# Antibody mutations at the surface of a Pontibacter LuxR regulator

The target is a LuxR family transcriptional regulator from Pontibacter, possibly a single domain of it: MTFFMKANLQILSWRECSMIAYLADGYTNKQIGEKFNLSEDDVQEYLQKMMKKKGFNHSYQLISWAYLDGVLK

The starting Fv, with VH and VL each numbered sequentially: VH: QVQLVQSGAEVKKPGASVKVSCKASGYTFTDYFISWVRQAPGQGIEWMGWILPRRGNTNYAQKVQGRVTMTTDRSTSTAYMDLRSLRSDDTAVYYCARDEYDSGPGGSGSLPLGVWGQGTTVTVSS VL: DVVMTQSPLSLPVTLGQPASISCRSSQSLVDDDGYNLLNWFQQRPGQSPRRLIYKASTRASGVPDRFSGSGSGTDFTLKISRVEAEDVGFYYCMQGLWLPLTFGGGTKVEIK

None of these antibodies has been made or tested, so all structures and binding effects are predictions.

## The loop edges

The first mutant is VH D102E + VL D31E. VH D102 has no lasting target contact, while VL D31 grazes target R15. Predicted binding is essentially unchanged, so the starting design remains the baseline. VL E31 forms a salt bridge with R15, but the pair gains nothing overall.

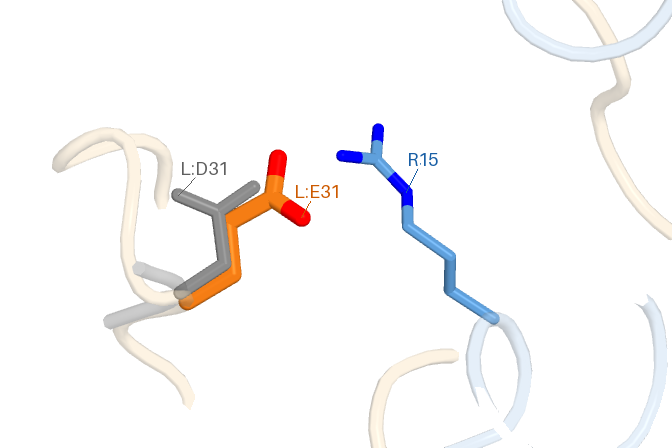
VL D31E beside target R15, with the old side chain gray, the new one orange and the target blue. These views use one predicted model apiece and draw its polar contacts as dashes; the discussion ignores those that don't recur across predictions.

Next comes VH R54G + VH P105N. The arginine lies against target D25 and Y27, and the proline brushes target N37. This mutant is superior by the score and becomes the baseline. The glycine only skims D25, the asparagine has no steady partner, and the backbone of VH D31 gains a hydrogen bond to target Y22. More flexible loops may settle better, though neither mutation can be credited alone.

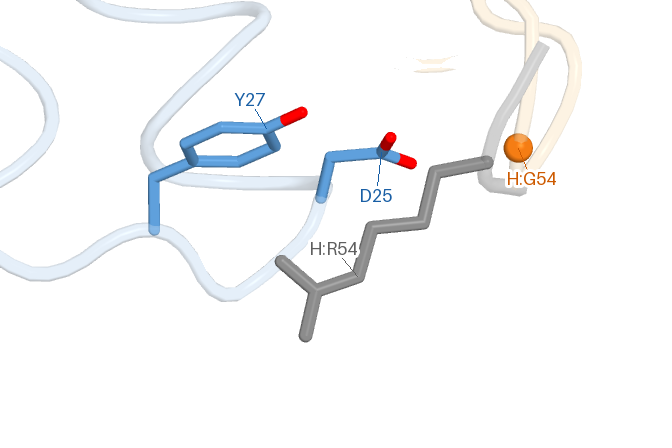
VH R54G with target D25 and Y27.

In VH G109A + VL D32M, the glycine lightly touches target K35, F36 and N37, and the aspartate rests on target Y46. The pair is predicted to bind worse and is dropped. Alanine presses against F36 and N37, while methionine keeps the Y46 contact. Lost glycine flexibility or lost charge could be responsible.

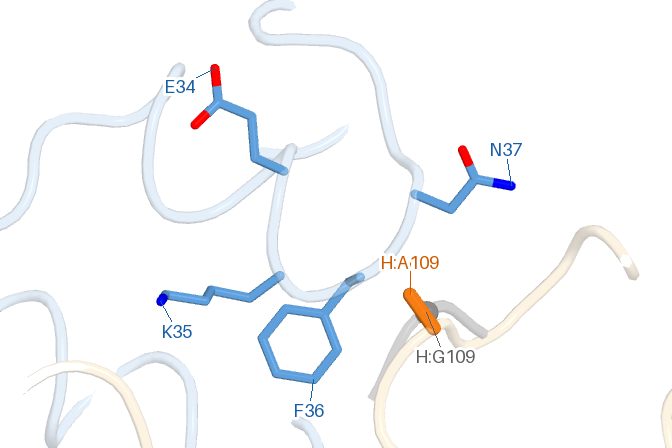
VH G109A with target E34, K35, F36 and N37.

## CDR-H2 and the light-chain loops

VH N57D + VL D32H replaces an asparagine hydrogen-bonded to target Y67, plus the aspartate against target Y46. By the score it is inferior to the baseline. VH D57 keeps the bond and VL H32 still meets Y46, but the new carboxylate sits near target D25, where repulsion is a plausible cost.

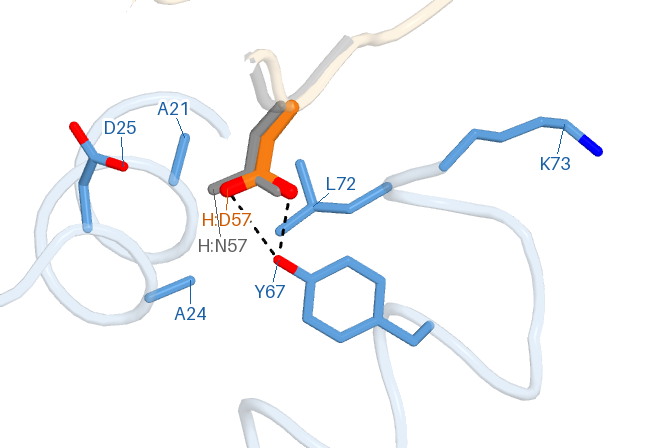
VH N57D among target A21, A24, D25, Y67, L72 and K73.

VL L97R changes a residue whose backbone hydrogen-bonds to that of target W14. The mutant is about level with the baseline and is not kept. The bond persists, as expected for a contact that needs no particular side chain.

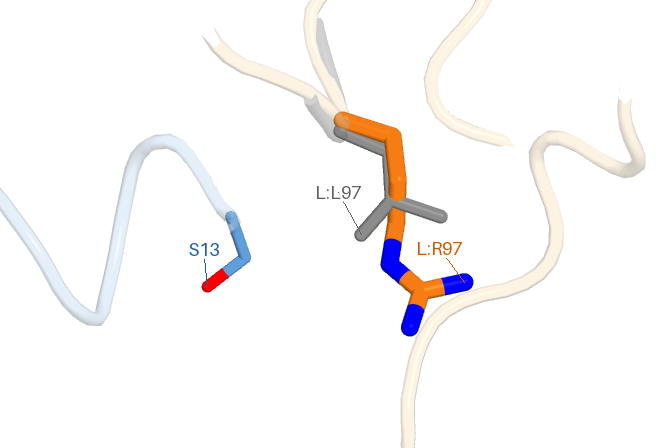
VL L97R beside target S13.

VH N57H + VH E100I alters the partner of target Y67 and a glutamate with no stable target contact. It is predicted to bind better, and both mutations carry forward. Histidine keeps the Y67 bond, nestles against target A21, A24 and D25, and hydrogen-bonds to the backbones of the latter two. Isoleucine meets target K35, while VH Y101 shifts from K35 to target W14, R15 and F36. A polar ring probably suits this acidic neighborhood better than aspartate, but the CDR-H3 rearrangement may matter as much.

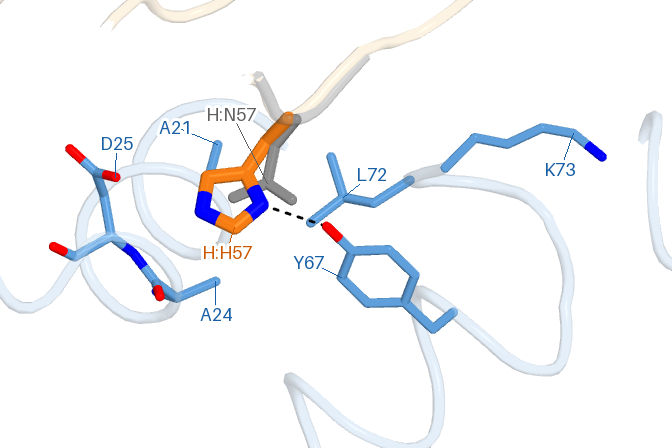
VH N57H among target A21, A24, D25, Y67, L72 and K73.

With VH L52F + VL D32N, the leucine starts against target A21, Y22 and D25, and the aspartate near the like-charged target E16. Predicted binding is far worse, so the baseline stands. Phenylalanine trades A21 for target Y27, and asparagine touches target Y46. VH H57 loses its packing against D25, and VH T58 loses a bond to the target K73 backbone. The larger ring may displace CDR-H2, outweighing any relief of repulsion.

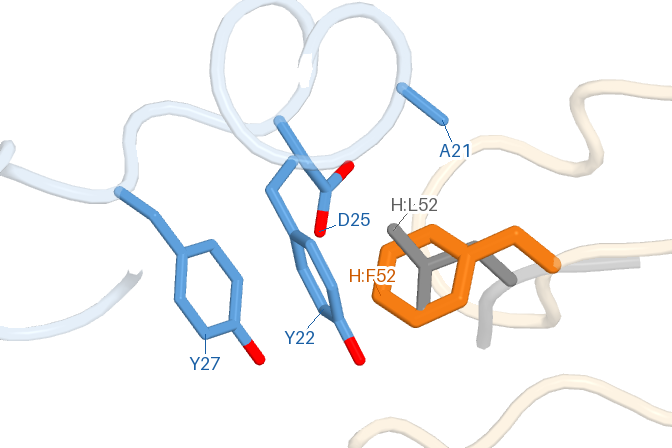
VH L52F with target A21, Y22, D25 and Y27.

## CDR-H3 and CDR-L3 around target W14

VH S103P + VL L101D replaces a serine that touches target F36 and bonds to its backbone, and a leucine lying against target W14. The result is inferior by the score and is discarded. Proline keeps the contact without the bond, aspartate hydrogen-bonds to W14, and the VH N105 backbone gains a bond to target N37. These new bonds probably fail to repay the lost one or the lost hydrophobic cover.

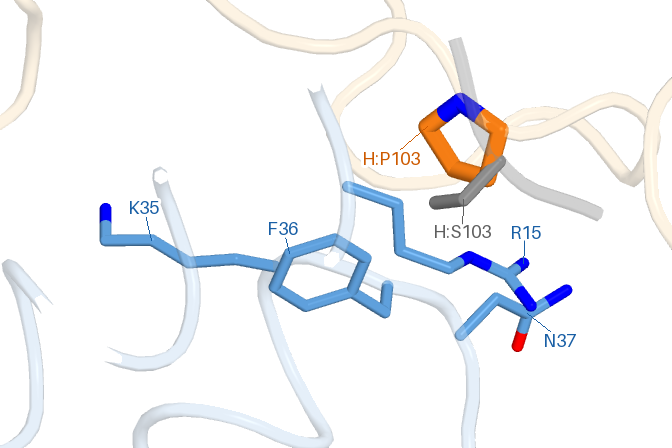
VH S103P with target R15, K35, F36 and N37.

VL L97R returns on the current baseline, where leucine still makes its backbone bond to target W14. This time it is superior by the score and is kept. Arginine makes the same bond, while VH D31 loses its bond to target Y22 and VH H57 its contact with target A21. The contacts do not explain the gain.

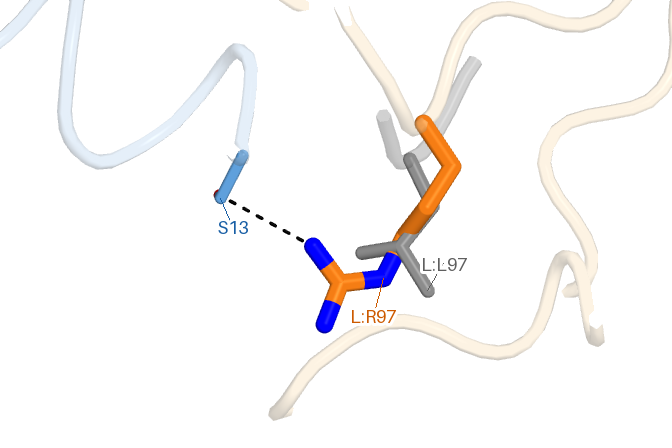
VL L97R next to target S13.

VH D99P + VH P112I changes two residues that both lean on target W14. The mutant is predicted to bind far worse and is set aside. Isoleucine still reaches W14, but the new proline has no steady contact. Other contacts shift, with VH W50 leaving target L72 and VH Y101 leaving target R15. Relocating a proline may reshape the base of CDR-H3.

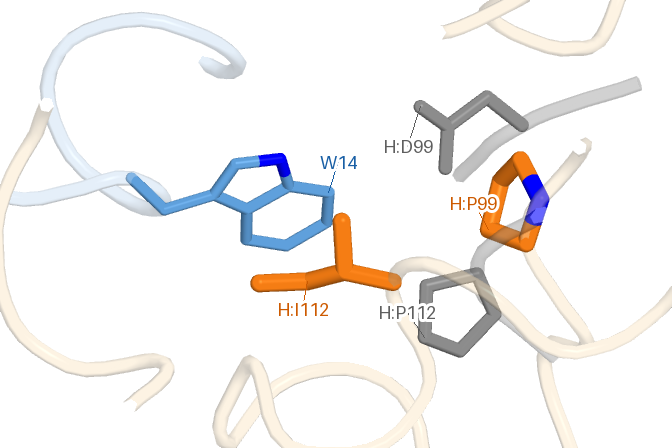
VH D99P + VH P112I around target W14.

In VH Y101L + VH N105R, the tyrosine spans target W14, R15 and F36, and the asparagine now hydrogen-bonds to target N37. The baseline stays, as this pair is inferior by the score. Leucine touches target K35 instead, and arginine finds no lasting partner. Losing the broad aromatic face, the hydrogen bond or both is the likely cost.

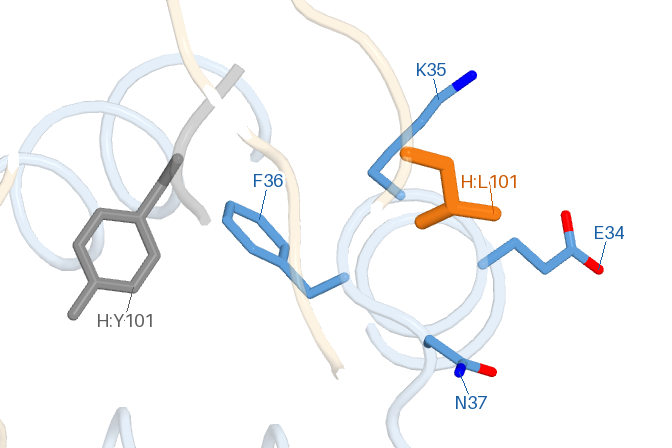
VH Y101L with target E34, K35, F36 and N37, the old binder overlaid on the new pose.

## The CDR1 and CDR3 loops

VL D31Y + VL R97K replaces the aspartate grazing target R15 and the arginine backbone-bonded to target W14. Predicted binding worsens, and neither mutation is kept. Tyrosine lies along R15 and hydrogen-bonds to it, while lysine preserves the backbone bond. These contacts offer no clear reason for the decline.

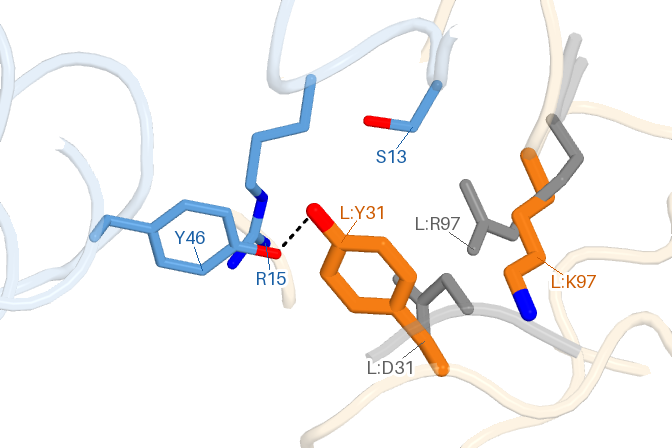
VL D31Y + VL R97K with target S13, R15 and Y46.

VH D99W + VL D32Q removes one aspartate against target W14 and another brushing target R15 and Y46. It is inferior by the score and goes no further. Tryptophan sits against target Y22 instead, and glutamine touches Y46 and bonds to target E16. VH Y101 also leaves W14, suggesting that the added bulk disturbs the packing there.

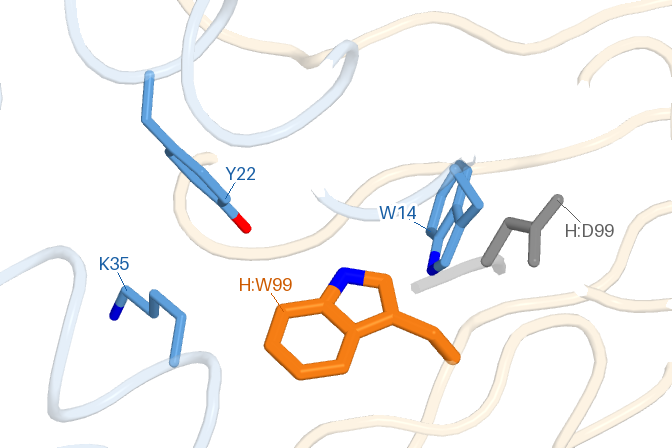
VH D99W with target W14, Y22 and K35.

In VH D31S + VL L99F, the aspartate holds target K35 by a salt bridge and a backbone hydrogen bond, and the leucine contacts target W14 and C17. The pair is predicted to bind far worse and is dropped. Serine retains only the backbone bond. Phenylalanine keeps both contacts and adds a backbone bond to target L12, but VH D99 loses W14 and VH W50 loses target L72. Either the missing salt bridge or crowding could be to blame.

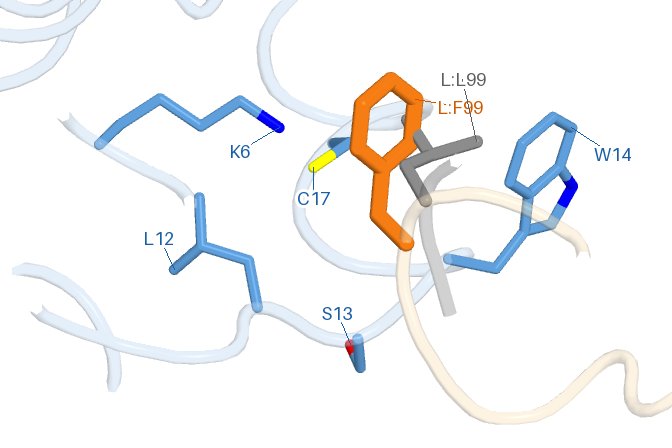
VL L99F with target K6, L12, S13, W14 and C17.

VH G106D changes a glycine with no persistent target contact. Predicted binding holds about steady, and the baseline is retained. The aspartate also finds no partner, and VH D31 loses its backbone bond to target K35 at no evident cost.

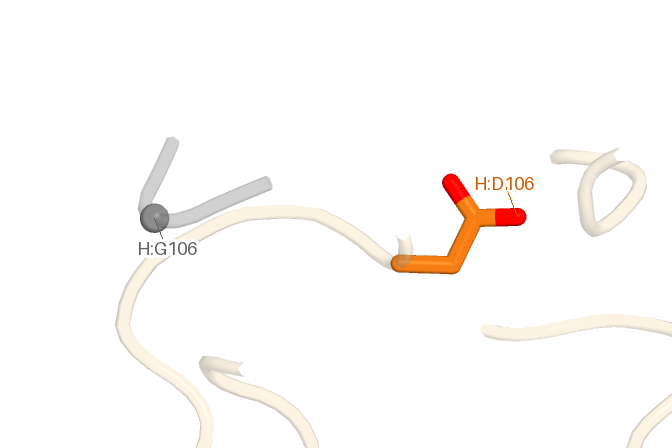
VH G106D, the old binder overlaid on the new pose, with no target residue close enough to draw.

## The whole interface

The best design carries VH R54G + VH N57H + VH E100I + VH P105N + VL L97R. It is predicted to bind far better than the start, with moderate confidence in the modelled interface.

Its sequence: VH: QVQLVQSGAEVKKPGASVKVSCKASGYTFTDYFISWVRQAPGQGIEWMGWILPGRGHTNYAQKVQGRVTMTTDRSTSTAYMDLRSLRSDDTAVYYCARDIYDSGNGGSGSLPLGVWGQGTTVTVSS VL: DVVMTQSPLSLPVTLGQPASISCRSSQSLVDDDGYNLLNWFQQRPGQSPRRLIYKASTRASGVPDRFSGSGSGTDFTLKISRVEAEDVGFYYCMQGRWLPLTFGGGTKVEIK

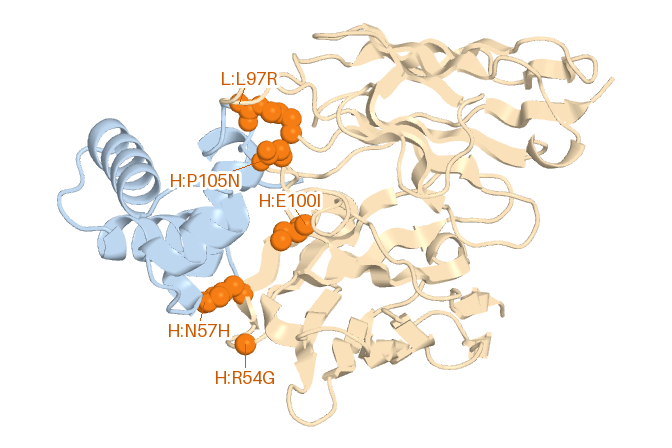
The final complex, with the target pale blue, the binder pale orange and the changed side chains as orange spheres.

The predictions favor enclosing target W14 with VH W50, VH D99, VH Y101, VH P112, VL L99 and VL L101, mostly aromatic or aliphatic side chains. Along target A21 to D25, they favor aromatic VH F33, a modestly sized VH L52 and a hydrogen-bonding histidine at VH 57. Acidic VH D31 and VL D33 pair with target K35 and R15, respectively. Arginine at VL 97 helps in only one of two backgrounds.

The cautions are tentative because they come from paired mutations. The predictions favor keeping VL D32, since every mutant replacing it fares worse. They also favor avoiding negative charge at VH 57 or VL 101, bulky aromatics at VH 52, VH 99 or VL 99, and new prolines at VH 99 or VH 103.